The starting design was an antibody Fv modelled against a largely helical face of a DUF1232 domain-containing protein from Alphaproteobacteria.

Target sequence: MTNPSTPTLKVEFELSESDLAFFRDRLDKAREDRADLDESRITAGVADMISKALASNPPEFVRSRLGQLGPLIGMLDDADWKLEGEDRERVLNALAYFSDPEDLIPDATPGIGYVDDAIMIELVAGGLAPELEAYADFVAHREDLKTPEATEMPPLEDVRKVMQNRMRRRRGRAKAGGSWGHSTGSVHHYF

Starting design: VH: QVQLLQSGAELVRPGASVTLSCKASGYTFTDYAMHWVKQTPVRGLDWIGAFVPIADLSASNQKVKGRAILTADKSSSTAYMELRSLTSEDSAVYYCTRDRNGTDKDVWGTGTTVTVSS VL: DVLMTQTPLSLPVSLGGQASISCRSSQSLLYGNTYDLLEWYLQKPGQSPKLLIYKVSDRASGVPDRFSGSGSGTDFTLKISRVETEDLGVYYCFQSRGLPYTFGGGTKLEIK

In silico complex, binder last:
Amino acid sequence: MTNPSTPTLKVEFELSESDLAFFRDRLDKAREDRADLDESRITAGVADMISKALASNPPEFVRSRLGQLGPLIGMLDDADWKLEGEDRERVLNALAYFSDPEDLIPDATPGIGYVDDAIMIELVAGGLAPELEAYADFVAHREDLKTPEATEMPPLEDVRKVMQNRMRRRRGRAKAGGSWGHSTGSVHHYF
Amino acid sequence: QVQLLQSGAELVRPGASVTLSCKASGYTFTDYAMHWVKQTPVRGLDWIGAFVPIADLSASNQKVKGRAILTADKSSSTAYMELRSLTSEDSAVYYCTRDRNGTDKDVWGTGTTVTVSS
Amino acid sequence: DVLMTQTPLSLPVSLGGQASISCRSSQSLLYGNTYDLLEWYLQKPGQSPKLLIYKVSDRASGVPDRFSGSGSGTDFTLKISRVETEDLGVYYCFQSRGLPYTFGGGTKLEIK
């Protein structure tokens, strides 16, 4: 038995279909309001939102969720990853909500600001988990190629293709409501 | 006490690049965004961009898009701005400033003068 | 871009007098239905800018209460009662409501 060095409080709850509909409606409205979105405006708006949220000195659980948006923007900007087409549009559409404060869920409490938007970040990151996992593996491989032992590792372009194919396969399974019956289906399906 | 120490004056030729540094002390560097502001006698103050250390994100003014690269070294609590393809219009004083609450820039660096001359 | 128009460009004032500086934005600065993101800075010759007012009317630490800000939406005002020599310099308004963030053109406060 181990004693924690500091006390923690863990809170868990499930989101019902009506809860998810609430968040989904907010995401859909943001996408509609920003038809034909300029990518640079979306990514800059997200950086602006994160900066403002961090400046409120939020609790660590909020702060860590704000950090999860970084890799989504990183994969859009990564010239080696070459995110294109529908794959790119999925990421941009998911980020659209965070690019304009008018779309954010109102914050009534100082010091806990953006908590509802942290929940939205968690939902977006969960819905794009295949993308995030594939990109993380790609970045890790690229770093490994910088080592002296890299001579027998797959070329970066081949790894990119493998990781993006895996990403699309996993996304297709989640969209079709496939074999992951142990999880809440509607969250995975939305993205 | 919160301080932002900026690198010294730069004299550079047109077409070159320059990297400006801003070392932060007295606070947790990753808790706050760092902004960069340009000043000339003719145009006054112009916002250049910001870097958000915890997310490794930057945003910049479209007027300098592609020429201003904002980065940071978290281990040394130092923000950097690289300006590329310099012209005489880039001659200015450049400030770094901390964004305290998303609503104010409460601490400013002393400024770095960049002179671009042929 | 959000245009920030300051008037006047130059404001001569007598010591002990009152000054009023106007800042107009081309778009509303209201953020999230909570507050307007409008700031005021003073820059004295040879110095870095210094924060005076944020969120329209909140004074920064150490700023005397003879500085006051007001306004909402697109029209904002900085007032300085009993002007002192330490108040001389260039005043800038600044919006951080939307990217790119923008400054006003500045108002030079000087002695008649």

Residues are numbered sequentially along each chain, and those of the antibody are marked VH or VL. CDR-H2 supplied a hydrophobic patch: VH V52 lay against target S51, VH I54 against target L54 and R63, VH A55 against target I50, VH L57 against target A47, G70 and I73, and VH A59 against target A44. Nearby, VH D31 formed a salt bridge with target R63.

The light chain gathered around target K52 and D48. VL Y31 and VL L37 packed against the lysine, the VL S96 backbone hydrogen-bonded to it, VL L99 rested on target A44 and D48, and VL Y101 hydrogen-bonded to both charged residues.

All structures and outcomes here came from computational prediction, with no assay behind them. Each mutant was made from, and compared with, the best design so far, called the working design.

## VL L37Y

VL L37Y, in CDR-L1, was predicted to bind more tightly and became the working design. Like the leucine, the tyrosine packed against target K52, and its ring may offer a broader surface for the lysine's long side chain. Elsewhere, the VL R97 backbone gained a hydrogen bond to target K52 and VH L57 reached target I50. The VH D31 salt bridge, the VH A55 contact with target I50 and the VL Y101 bond to target K52 were lost, so the benefit may not have been purely local.

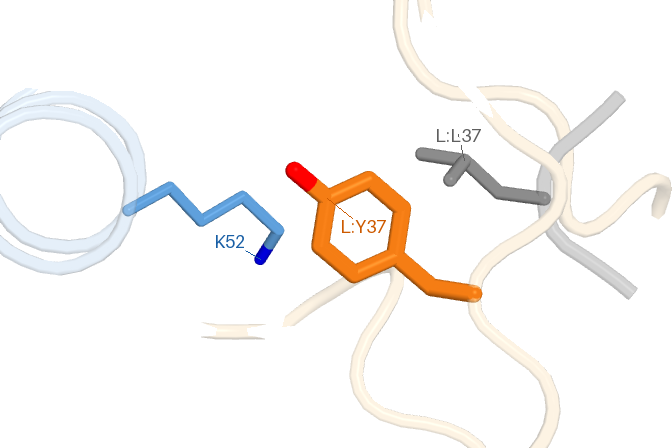
VL L37Y beside target K52, with the old side chain in gray, the new one in orange and the target residue in blue. These views use one predicted model apiece and draw its polar contacts as dashes; the discussion ignores those that don't recur across predictions.

## VL Y37G/G98K

The double substitution VL Y37G/G98K gave a large predicted loss. VL Y37 had lain against target K52, while VL G98, in CDR-L3, only grazed target D48 and K52. The mutant could not be placed reliably on the target. Removing the ring and adding a positive charge near the target lysine could each be harmful, but their effects were not separated.

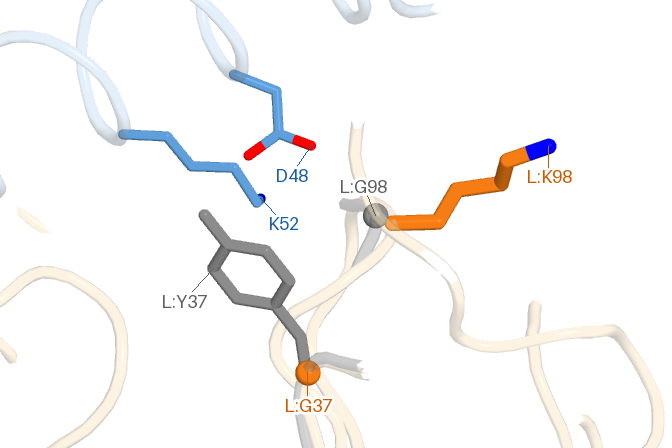
VL Y37G/G98K laid onto the earlier design's pose, with target D48 and K52.

## VL S96E

Predicted binding was essentially unchanged by VL S96E, which was not kept. This CDR-L3 residue hydrogen-bonded to target K52 through its backbone both before and after, which may explain why a different side chain was tolerated. The VH D31 salt bridge returned and VL L99 reached target A47, without net benefit.

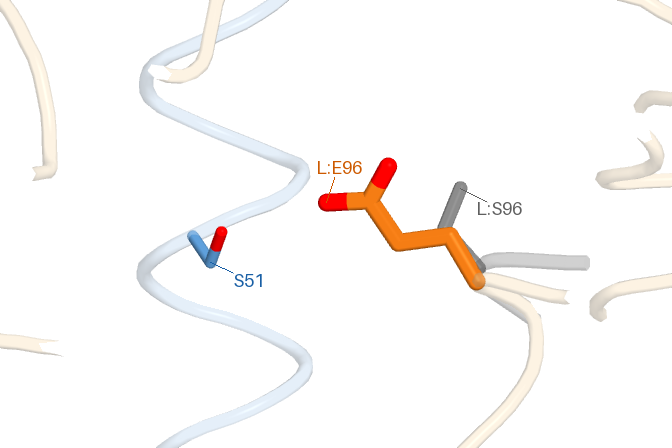
VL S96E, shown with target S51.

## VL Y101G

VL Y101G was predicted to bind about as well as the working design and was set aside. Glycine gave up this CDR-L3 position's hydrogen bond to target D48, and VH L57 lost contact with target I50, while the VH D31 salt bridge re-formed. The tyrosine's bond therefore appeared dispensable, or at least readily compensated.

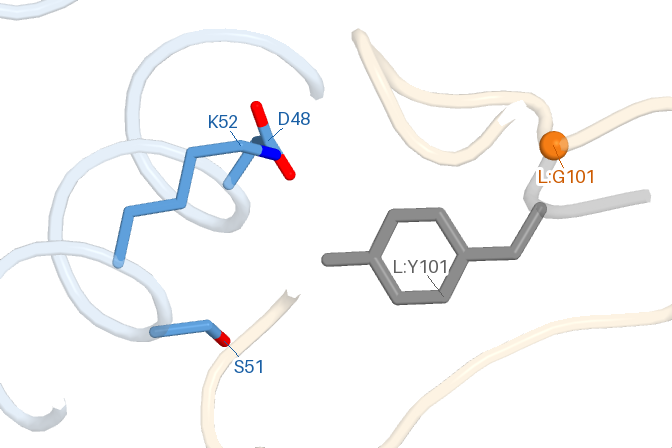
VL Y101G with target D48, S51 and K52.

## VH L57G

With VH L57G, the Fv was predicted to bind far more weakly. The CDR-H2 leucine had sat against target A47, I50 and I73, a nonpolar patch on the helices, and without it no dependable binding mode emerged. Glycine has no side chain to cover that patch, which suggests that the leucine served as a hydrophobic anchor.

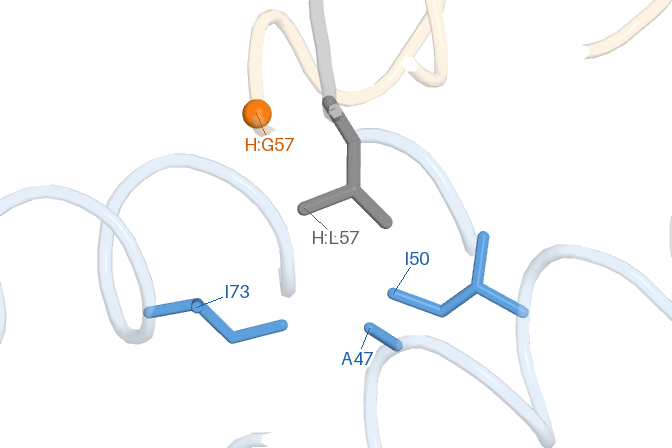
VH L57G with target A47, I50 and I73.

## VL Y101E

A large predicted loss followed from VL Y101E. The tyrosine had hydrogen-bonded to target D48, whereas the mutant's position on the target was uncertain. Because glycine was tolerated here, loss of the tyrosine alone is an unlikely cause. More probably, the new carboxylate was repelled by that of target D48.

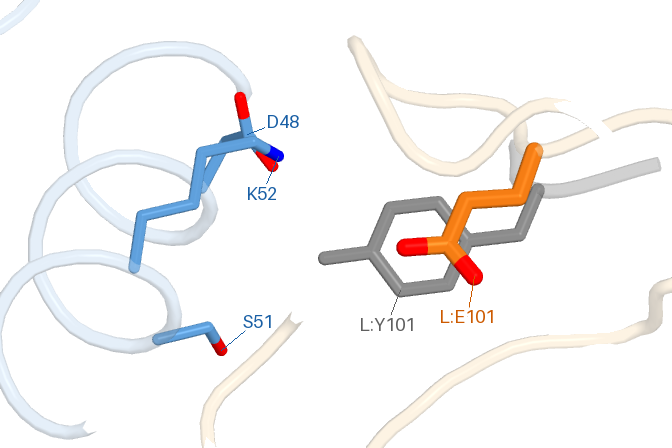
VL Y101E with target D48, S51 and K52.

## VL N33Y

The VL N33Y mutant was predicted to bind much more weakly. The CDR-L1 asparagine had made no consistent contact with the target, and the mutant gave no trustworthy complex, so the contacts do not explain the result. A bulky ring may have crowded the interface or altered the loop.

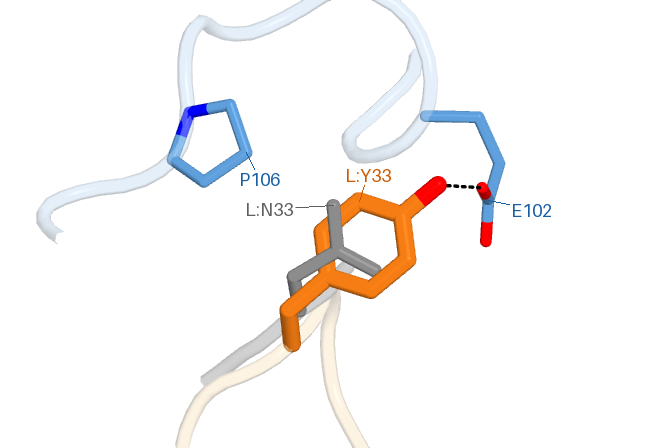
VL N33Y with target E102 and P106.

## VH V52I/S58P

Together, VH V52I/S58P produced a predicted gain, and both substitutions entered the working design. VH V52 had by then only brushed target S51 and L54, whereas the larger isoleucine packed against target I50 and S51. VH L57 meanwhile lost its contact with target I50. Neither serine nor proline at VH 58 engaged the target steadily. The extra carbon may have improved the fit, and proline may have stiffened CDR-H2, but neither was tested alone.

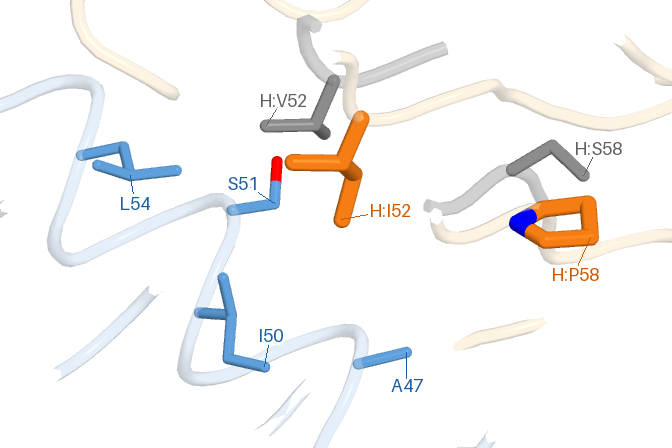
VH V52I/S58P with target A47, I50, S51 and L54.

## VL Y31H

VL Y31H led to a predicted loss. Histidine retained the tyrosine's packing partners, target K52 and P101, so no missing contact accounts for the difference. Its smaller, more polar ring may cover the lysine chain and the proline less well.

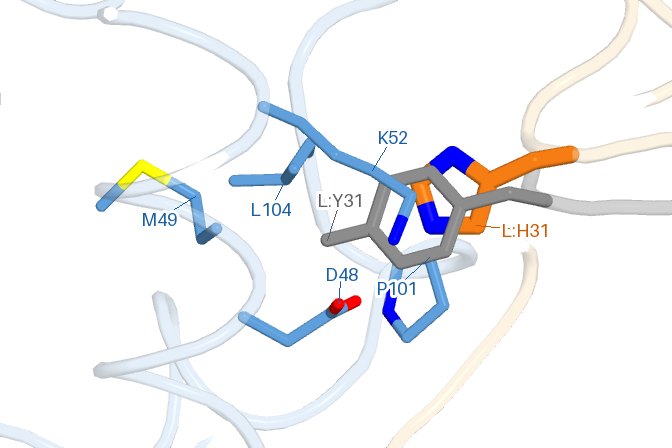
VL Y31H with target D48, M49, K52, P101 and L104.

## VL G98P

Weaker binding was predicted for VL G98P. The glycine had lightly touched target D48 and K52, and proline kept only the marginal contact with the aspartate. VL Y31 gained packing against target L104, which evidently did not compensate. Proline's restricted backbone may suit this part of CDR-L3 poorly.

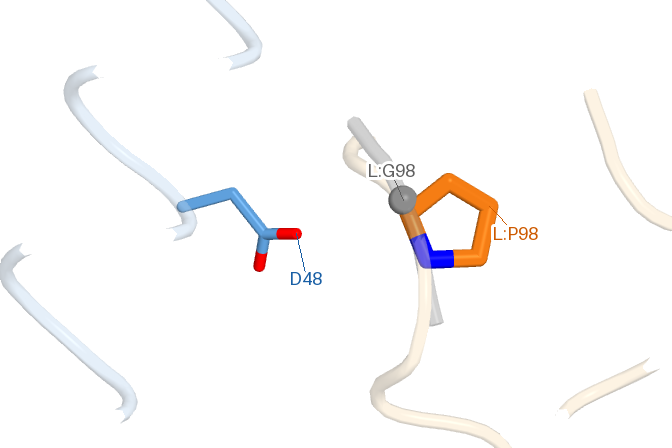
VL G98P beside target D48.

## VL G98I

VL G98I was also predicted to bind more weakly. Despite its size, isoleucine made no lasting target contact, losing even the glycine's glancing ones. Taken with the proline result, this suggests that the loop favors a backbone shape or a close approach that glycine allows most easily.

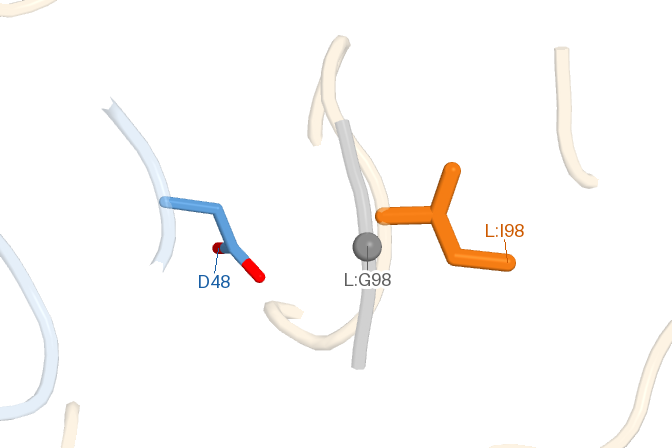
VL G98I beside target D48.

## VL Y37G/P100L

For VL Y37G/P100L, the predicted loss was large. Glycine at VL 37 no longer packed against target K52, and new packing by VL Y101 on that lysine did not rescue the mutant. VL 100 had no stable target contact as either proline or leucine. Both mutants containing VL Y37G thus fared very poorly, which points to the ring, although each carried a second substitution that could have disturbed CDR-L3.

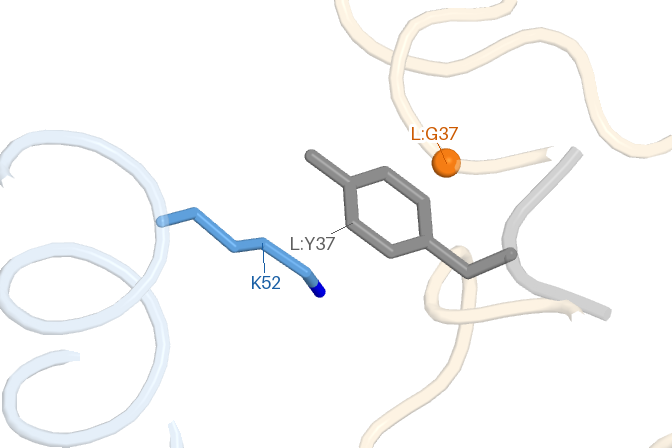
The VL Y37G substitution beside target K52.

## VL Y31W

VL Y31W left predicted binding about level, and tyrosine was retained. Tryptophan preserved the packing against target K52 and P101, reached target M49 and added a hydrogen bond to target D48. These extra contacts brought no clear advantage. Considering the histidine mutant too, a ring as large as tyrosine's seemed sufficient here.

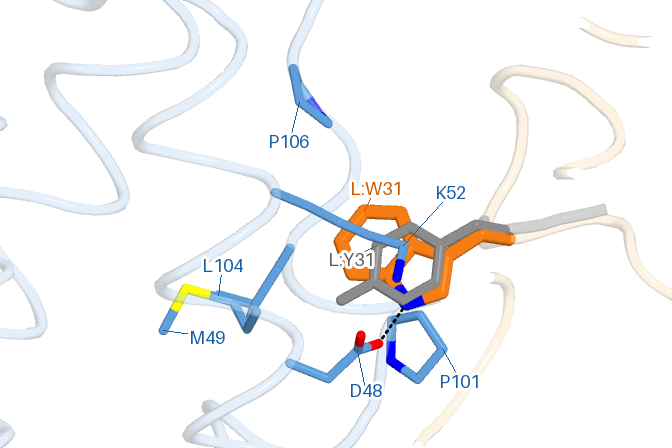
VL Y31W with target D48, M49, K52, P101, L104 and P106.

## VH G102L

VH G102L, in CDR-H3, was predicted to bind more tightly and was carried forward. The glycine had scarcely reached target A55, whereas leucine packed against P110 in a target loop. A proline ring offers a nonpolar surface suited to an aliphatic side chain, and this extension of the interface probably underlay the gain.

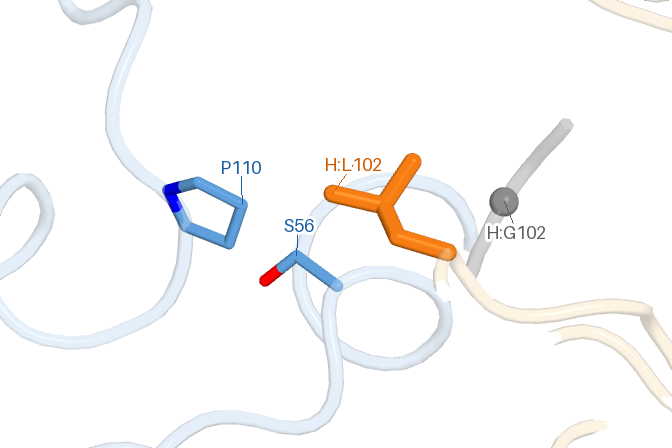
VH G102L with target S56 and P110, the old binder laid onto the new pose.

## VH H35Q/R100I

The pair VH H35Q/R100I made no appreciable difference to predicted binding and was not adopted. In CDR-H1, glutamine lost the histidine's faint contact with target S51. In CDR-H3, isoleucine skimmed target A55 just as arginine had. Neither position appeared to contribute much directly.

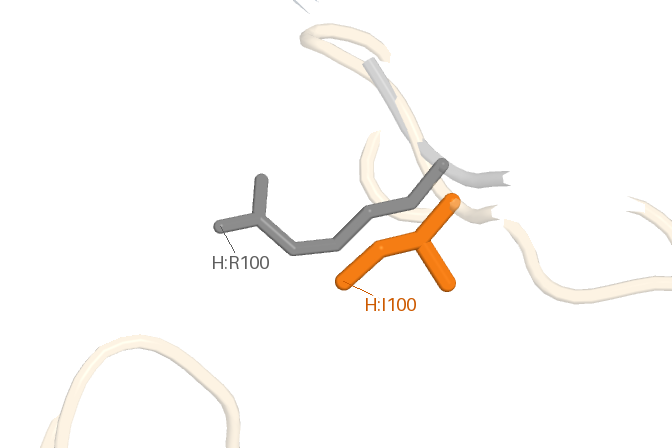
The VH R100I substitution, with no target residue close enough to be drawn.

## VH L102V/VL Y37F

VH L102V/VL Y37F was neutral in the prediction, leaving the working design as it was. Valine exchanged the leucine's packing against target P110 for a backbone-to-backbone hydrogen bond with target A55. Phenylalanine stayed against target K52, suggesting that the ring at VL 37 mattered more than its hydroxyl, although the two substitutions could have offset each other.

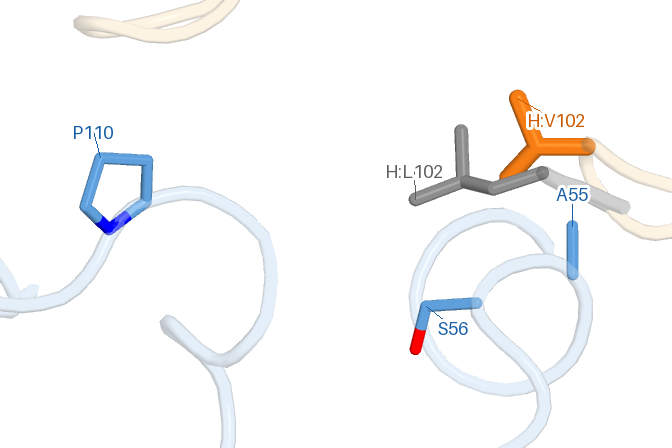
The VH L102V substitution with target A55, S56 and P110.

## VH H35I/VL R97V

Predicted binding held steady with VH H35I/VL R97V, and neither substitution was kept. Isoleucine lost the slight contact of VH H35 with target S51. Valine at VL 97 maintained the hydrogen bond to target K52, as is plausible for a bond made by the main chain.

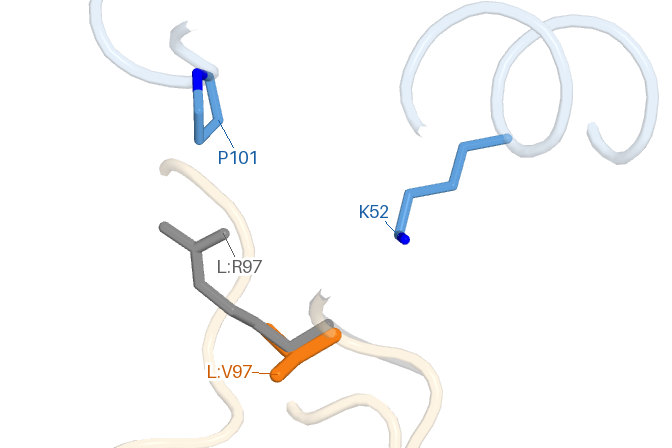
The VL R97V substitution with target K52 and P101.

## The final design

The best design combined VL L37Y with VH V52I/S58P/G102L. It was predicted to bind far more tightly than the starting design, and its interface was modelled with confidence.

Final design: VH: QVQLLQSGAELVRPGASVTLSCKASGYTFTDYAMHWVKQTPVRGLDWIGAFIPIADLPASNQKVKGRAILTADKSSSTAYMELRSLTSEDSAVYYCTRDRNLTDKDVWGTGTTVTVSS VL: DVLMTQTPLSLPVSLGGQASISCRSSQSLLYGNTYDYLEWYLQKPGQSPKLLIYKVSDRASGVPDRFSGSGSGTDFTLKISRVETEDLGVYYCFQSRGLPYTFGGGTKLEIK

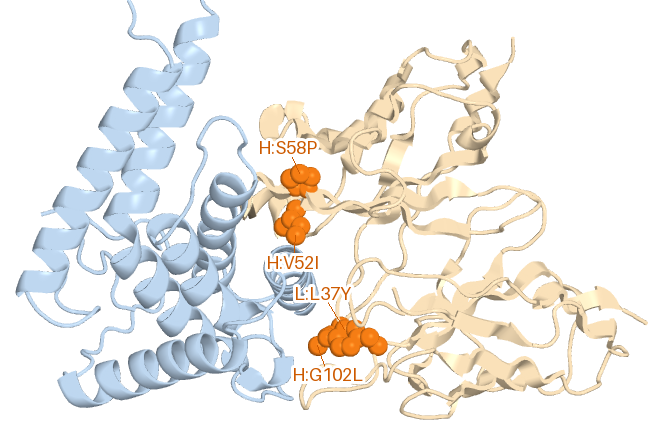
The whole final complex, with the target in pale blue, the binder in pale orange and the side chains that differ from the start as orange spheres.

On the heavy chain, the predictions favored nonpolar side chains against the target's helices. In the final complex, VH L57 covered target A47 and I73, and VH I52, introduced together with VH P58, met target A47 and I50. Leucine at VH 102 extended the interface to target P110, and valine was tolerated there alongside VL Y37F. Other contacts came from positions that were never varied, including VH I54 on target L54, R63 and G67, the VH D31 salt bridge to target R63, the VH D99 hydrogen bond to target S51, and VH N101 on target A55 and N57.

On the light chain, the predictions favored enclosing target K52 with aromatic rings: tyrosine or tryptophan at VL 31, and tyrosine or probably phenylalanine at VL 37. VL 96 and VL 97 held the same lysine through their backbones and accepted the side-chain changes tried. The predictions also favored keeping glycine at VL 98 and avoiding glycine at VH 57, glutamate at VL 101 beside target D48, histidine at VL 31, tyrosine at VL 33 and, on the evidence of double mutants, glycine at VL 37.